# Editing a nanobody against a phosphorylase

The target is a phosphorylase from Pseudomonadota.

Target sequence: MTIGILVALPEELSTLTRLKLVQGDCVSIADNILLAFAGAGPVNAERATHLLIAKGAKKLISWGCAAALSPQLKPGDLMLAEQLLSEQQQVFDTDPRWRKRLHELLDKQFPISNGKLAESSHIVSNSSDKHNIYRQTGAIALDMESCAMAKVAEQSNLPCLAIRTIADPVSMSVPQAVTQALNGQGQVEISKLLCFLATHPWEAPGLIKLGLHFHAAQKTLKIIAKQLNEIIVF

Starting nanobody, numbered sequentially rather than by an antibody scheme: QGQLVESGGGLVQPGGSLRLSCADAGDIFSNSILAWYRQAPGKERELVARIFSNRSTDYADFVKGRFTISRDNAKSTLYLQMNSLKPEDTAMYYCARFRYGRSVYAYWGQGTRVTVSA

Folding the sequences together gives this model.
Amino acid sequence: MTIGILVALPEELSTLTRLKLVQGDCVSIADNILLAFAGAGPVNAERATHLLIAKGAKKLISWGCAAALSPQLKPGDLMLAEQLLSEQQQVFDTDPRWRKRLHELLDKQFPISNGKLAESSHIVSNSSDKHNIYRQTGAIALDMESCAMAKVAEQSNLPCLAIRTIADPVSMSVPQAVTQALNGQGQVEISKLLCFLATHPWEAPGLIKLGLHFHAAQKTLKIIAKQLNEIIVF
Amino acid sequence: QGQLVESGGGLVQPGGSLRLSCADAGDIFSNSILAWYRQAPGKERELVARIFSNRSTDYADFVKGRFTISRDNAKSTLYLQMNSLKPEDTAMYYCARFRYGRSVYAYWGQGTRVTVSA
């Protein structure tokens, strides 16, 4: 049975493979594992999910980082989404049997947070907006890809999981250097980032902090990736 | 902008029951997150229960199975069945409709008073 894994960012991709991929690639990384490098955002996630299914995926995983909406989530924490809430107010379920098996495998190694994962089509850069989403929806984390994948999975009657680790805590606002460096694909361009920092050096401490938080999230993903064969057998 | 109109509040003895209703004149009811909040005198407004478009629900810890939130999308009506009422449940009860996206939108009713006393 072939499992399709969707990743958005190069840093998330590197937790699963050393292969150099470009956005839009979908490759086999093991006999029964397809990996799609989607790029950020719901449109890219939808496209990559269709590609995974077309290439034979029968179960789907959204793999990557998320922003915390709950004050109790800290950088590096593991979140297994129970439900996914779209910006169109639709609710999608992840597979409860597969989630239960993941809990049995991982709960002695990591604290696992369960709950709702909200979708955003854009980076939510303001801590006050994150607090408002949490209060109004109860969603504990936010990403840009999982709900789009789950929508396609539901249309195809395929089980899915969203495996997300926390990068930015709810109290953190995304530094302006990041938002100003985004390209039309939702990716951070290093040249734009460096140019912005040259004229705004006071932004550097926030970038370092974000990088440390993202590293904590990546570290947890790498540990989980070593157990990928046990995750997908069910 | 549709209006939310609560009803069903009143005076009830401890252990009694009330059913609150919230009518929504707007046309986006079925696609909205719906909730009941309450506010006791001198306290902040707090969540009682929330219900999503797929009818999944969240309850505040103090509810402890005593209240049931439900929605009737055909009638654009939100309900709160309140059983085993306690004096601590005395508050103004508000229904709310939320939508989120690039901006977070919230619409509140005017409230209905619930009083629990001997």

The structures and binding effects described here are plausible, but they are computed, not measured.

## 1. S53T

Q: The binder's S53, in CDR2, hydrogen-bonds to the backbone of target Q89. True or false: S53T weakens binding.

A: False, binding is predicted to strengthen, and this variant becomes the working design. T53 keeps the hydrogen bond and also rests against Q89. Its extra methyl group probably adds packing while the hydroxyl does the same job as before.

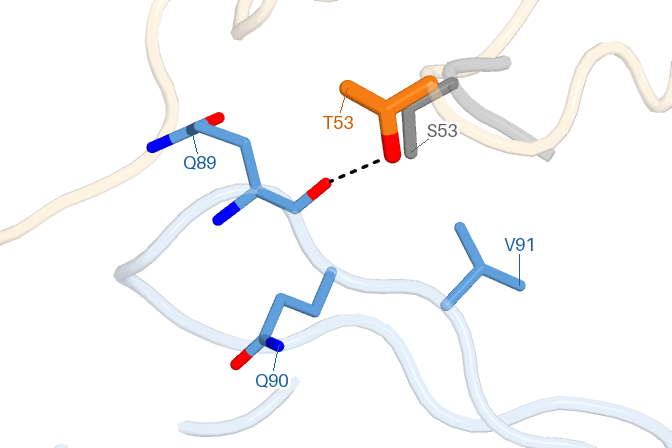
S53T near target Q89, Q90 and V91, with the old side chain gray, the new one orange and target residues blue. In every panel, a dashed line is a polar contact in that particular model; the text goes by what most predictions agree on, which may be fewer bonds.

## 2. R50Y

Q: The binder's R50, in CDR2, hydrogen-bonds to the backbone of target R135, Q136 and T137 and lies against the latter two. What is R50Y likely to do to binding?

A: It is predicted to diminish binding greatly, so R50 stays. The variant cannot be placed reliably on the target. Arginine suits the backbone carbonyls exposed at a helix end, and a rigid, neutral tyrosine probably cannot reproduce its bonds.

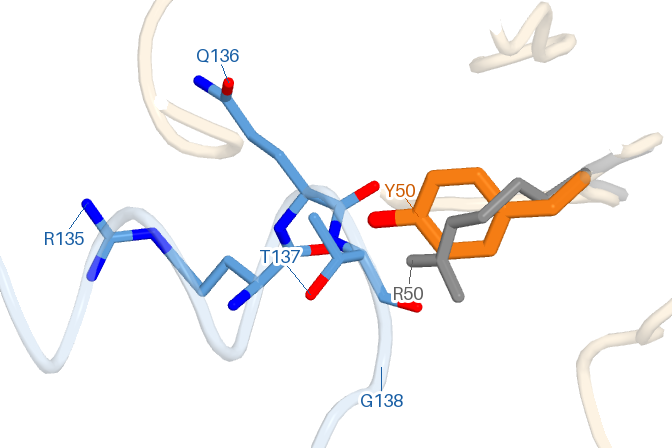
R50Y overlaid on the earlier design's pose, beside target R135, Q136, T137 and G138.

## 3. Y100F

Q: The binder's Y100, in CDR3, sits among target L85, S86, E87, A118, E119 and I133. It hydrogen-bonds to the E119 backbone, and its own backbone bonds to Q89. Before Y100F goes on the order sheet, does it hurt binding?

A: No, it is predicted to help, and the edit is kept. F100 loses the E119 bond, retains the Q89 bond and contacts L85, S86, E87, A118 and T137. Burying the hydroxyl may have cost more than its hydrogen bond repaid.

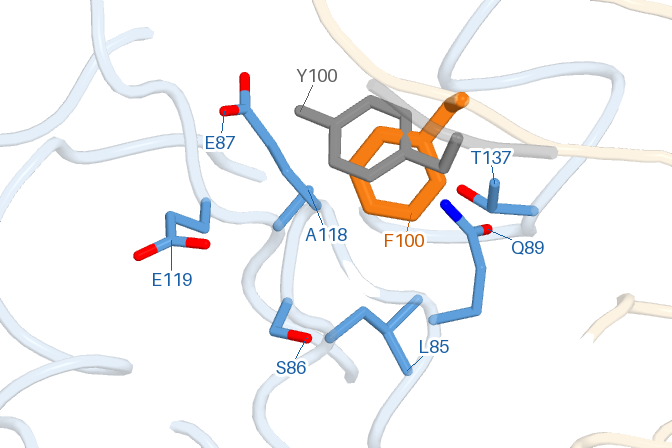
Y100F among target residues including L85, E87, Q89, A118 and E119.

## 4. T53G

Q: The binder's T53 touches target Q89 and bonds to its backbone. Would a T53G variant bind any differently from the working design?

A: Yes, far more weakly in the prediction, so T53 remains. Glycine makes no lasting contact, and the binder rearranges around Q89: R99's packing and F100's backbone bond give way to contacts from I33 and the F98 backbone. Threonine's side chain probably helps hold the loops in register.

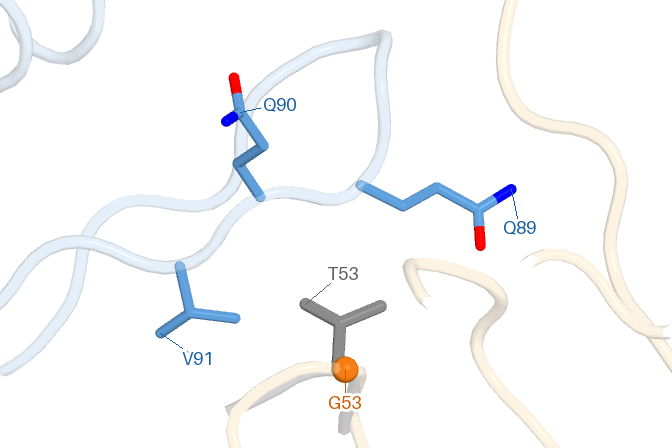
T53G beside target Q89, Q90 and V91.

## 5. G101P

Q: The binder's G101, in CDR3, only grazes target E87. Does G101P compromise recognition of the target?

A: Yes, predicted recognition suffers, and G101 is retained. Proline also just grazes E87, while binder F100 gains contact with target I133 and binder R102 loses contact with target H122. These shifts do not clearly explain the result; proline may restrict a backbone shape that glycine allows.

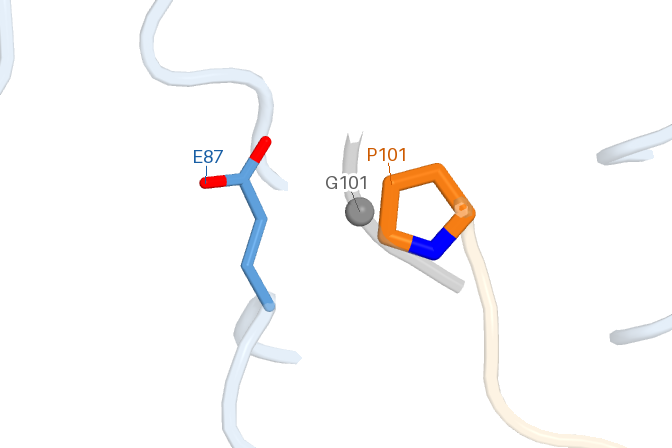
G101P next to target E87.

## 6. F100L

Q: The binder's F100 contacts target L85, S86, E87, A118 and T137, and its backbone bonds to Q89. What would you expect from F100L?

A: Expect weaker binding, so the working design keeps F100. Leucine touches only L85, Q89 and T137. Its backbone bond to Q89 is gone, and Q89 again trades binder R99 for I33 and F98. The smaller, branched side chain probably fills this pocket less well than a flat ring.

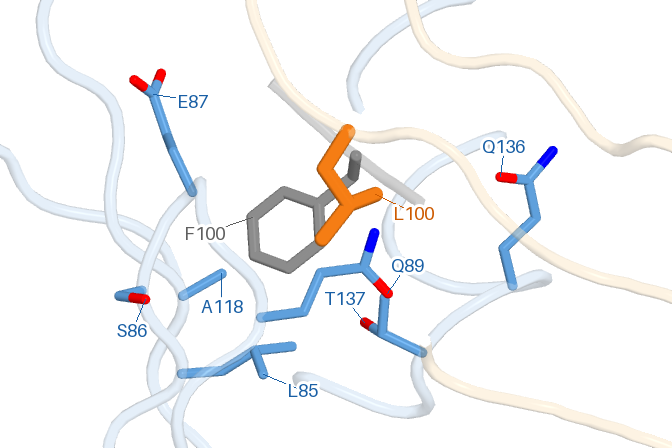
F100L among target residues including L85, Q89, A118 and T137.

## 7. R50T

Q: The binder's R50 bonds to the target backbone from R135 to T137. True or false: R50T weakens binding.

A: True, predicted binding becomes much weaker, and the edit is dropped. No dependable bound arrangement emerges. Threonine is probably too short to reach the helix end. With tyrosine also faring badly, this position appears to need arginine's combination of reach, charge and hydrogen-bond donors.

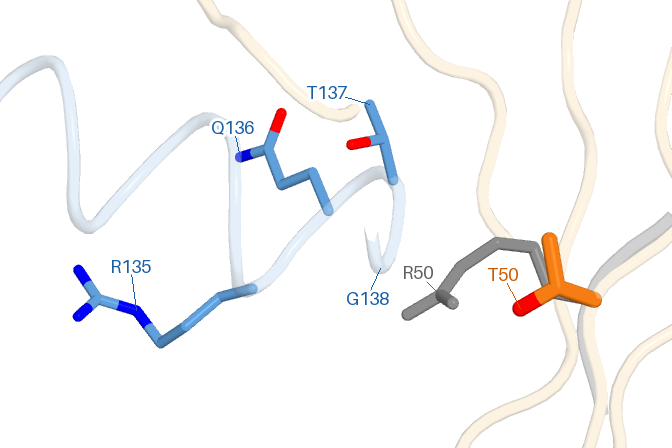
R50T overlaid on the earlier design's pose, near target R135 through G138.

## 8. N31S

Q: The binder's N31, in CDR1, makes only glancing contact with target Q89. What is N31S likely to do to binding?

A: Likely nothing: computed binding is about the same, and N31 stays. Serine is equally peripheral to Q89, so the exchange of small polar residues seems to matter little. Binder R102 loses its contact with target H122 at no evident cost, suggesting that this contact is dispensable.

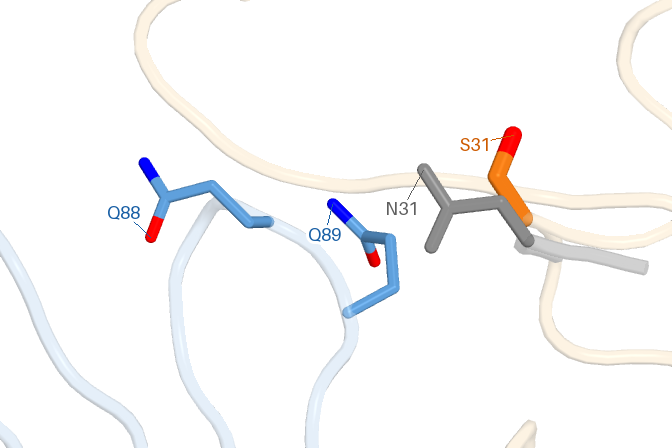
N31S near target Q88 and Q89.

## 9. S56R

Q: The binder's S56, in CDR2, hydrogen-bonds to target Q83. Before ordering S56R, should we expect it to hurt binding?

A: No, it improves predicted binding and joins the working design. R56 gives up Q83, lies against target V91 and forms a salt bridge with target D93. Binder I33 gains contact with Q89, and T53 adds bonds to the target backbone at Q88 and Q89. Meanwhile, binder N54 loses its packing against V91, and F100 its packing against S86. A long, positive side chain reaching an acidic partner plausibly explains the gain, though the neighboring adjustments may contribute.

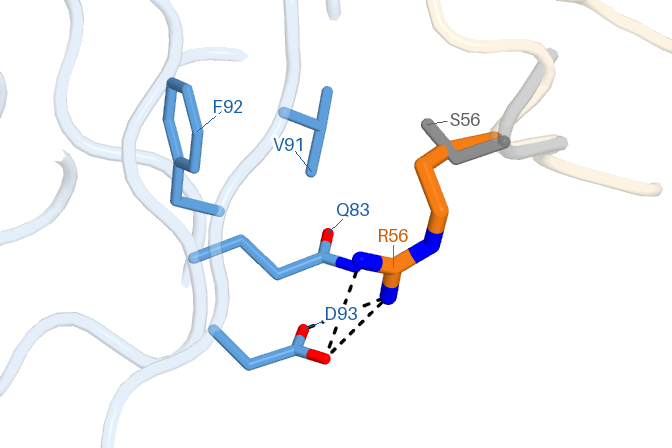
S56R with the old binder overlaid on the new pose, beside target Q83, V91, F92 and D93.

## 10. R102P

Q: The binder's R102, in CDR3, only brushes target H122. Would an R102P variant bind any differently from the working design?

A: No, predicted binding is essentially the same, and the edit is not carried forward. Proline lightly touches target E87 and H122. This position seems to lie at the rim, where arginine's charge contributes little.

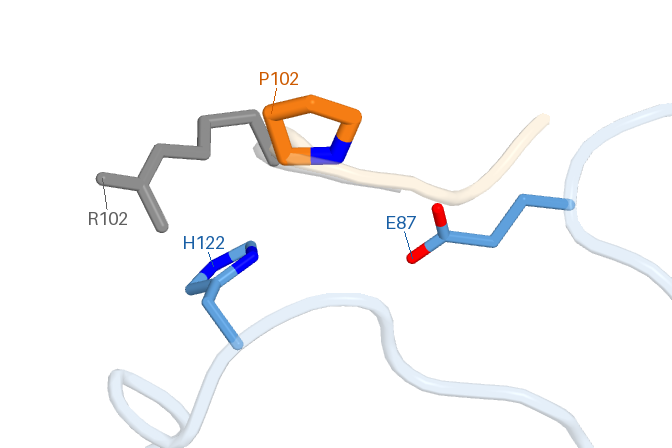
R102P near target E87 and H122.

## 11. N31I

Q: The binder's N31 still scarcely reaches target Q89. Does N31I compromise recognition?

A: No, modelled recognition is about unchanged, and the working design keeps N31. Isoleucine likewise makes only marginal contact with Q89. A hydrophobic side chain probably gains nothing here because there is little target surface to bury it against.

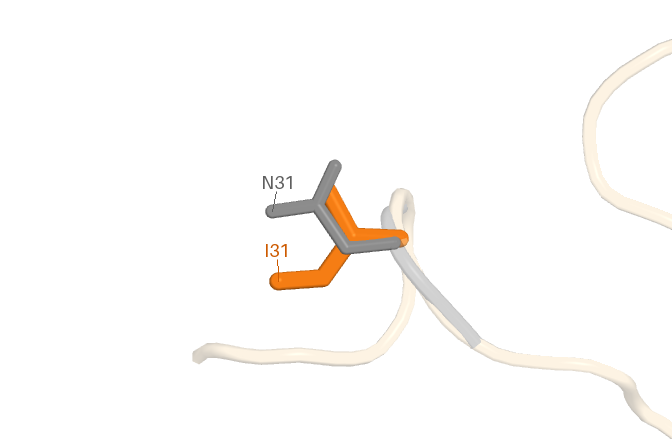
N31I, with no target residue close enough to be drawn.

## 12. F98S

Q: The binder's F98, in CDR3, lies against a target helix at N132, I133, Q136 and T137. What would you expect from F98S?

A: Expect far weaker binding, so F98 stays. The prediction yields no trustworthy complex from which to read new contacts. Small, polar serine presumably cannot cover the helix surface as the ring does.

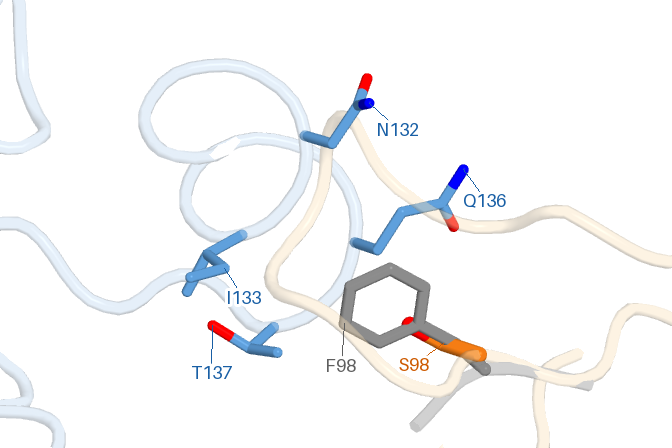
F98S overlaid on the earlier design's pose, beside target N132, I133, Q136 and T137.

## 13. F100W

Q: The binder's F100 now contacts target L85, E87, Q89, A118, I133 and T137, with its backbone bonded to Q89. True or false: F100W weakens binding.

A: True, predicted binding weakens, and F100 is retained. Tryptophan keeps those packing partners, adds target S86 and bonds to the backbone of target E119, but loses the backbone bond to Q89. Its bulk may displace the loop. Both tyrosine and tryptophan bond to E119 yet trail phenylalanine, so an extra contact need not mean a better fit.

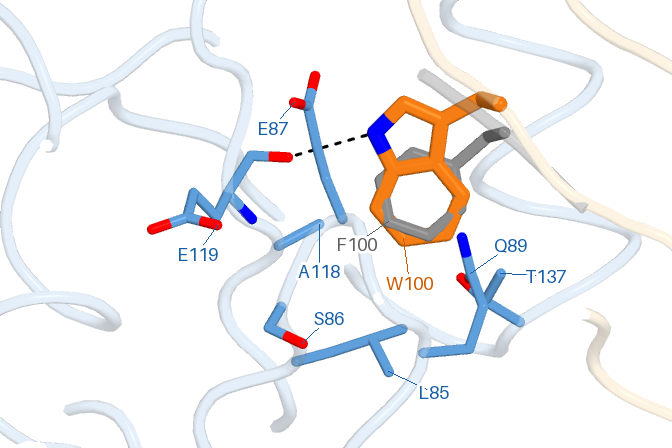
F100W among target residues including L85, S86, Q89 and E119.

## 14. F98R

Q: The binder's F98 covers target N132, I133, Q136 and T137. What is F98R likely to do to binding?

A: It is expected to diminish binding sharply, and the edit is set aside. The variant has no reliable placement on the target. Since both small serine and long arginine fare badly, the helix probably favors a broad, nonpolar face at this position.

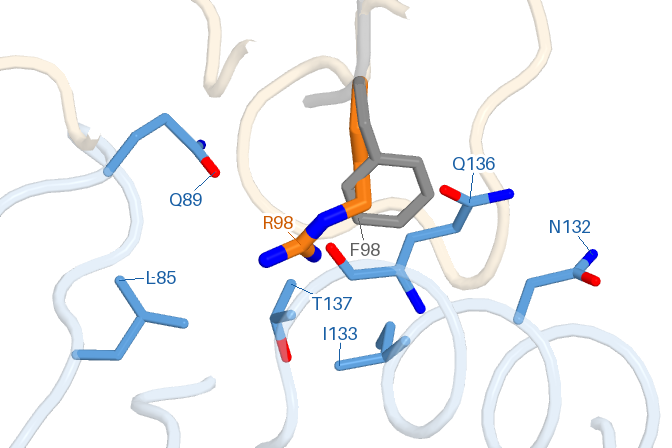
F98R overlaid on the earlier design's pose, near target residues including N132, I133, Q136 and T137.

## The resulting design

The best design overall carries S53T+S56R+Y100F. It is predicted to bind far better than the starting nanobody, and its interface is modelled with confidence.

Final sequence: QGQLVESGGGLVQPGGSLRLSCADAGDIFSNSILAWYRQAPGKERELVARIFTNRRTDYADFVKGRFTISRDNAKSTLYLQMNSLKPEDTAMYYCARFRFGRSVYAYWGQGTRVTVSA

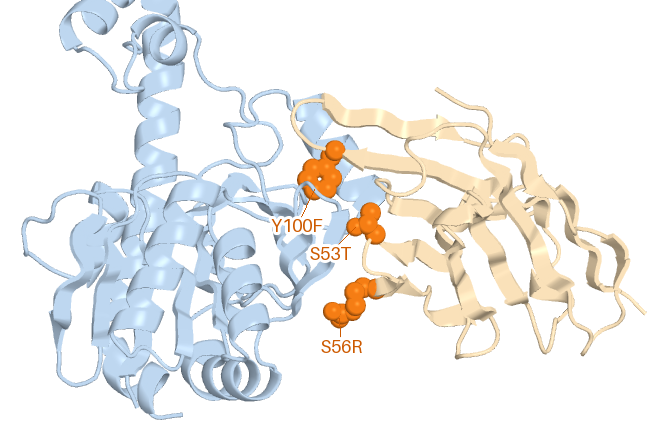
The whole final complex, with the target pale blue, the binder pale orange and side chains that differ from the start as orange spheres.

## What this target wants

The predictions favor an interface carried mainly by the binder's CDR2 and CDR3. In CDR2, they favor arginine at 50 for the target backbone at R135 to T137, threonine at 53 to bond and pack with target Q89, and arginine at 56 to reach target V91 and D93. In CDR3, they favor phenylalanine at 98 against the target helix and at 100 in the pocket around target L85 and A118. Binder I33, F52 and D58 also contact the target in the model, but no variant tests their importance.

The predictions argue most strongly against replacing binder R50 or F98, or reducing T53 to glycine. They also disfavor proline at 101 and leucine, tyrosine or tryptophan at 100. The edits tried at the rim, at binder positions 31 and 102, leave predicted binding about where it was.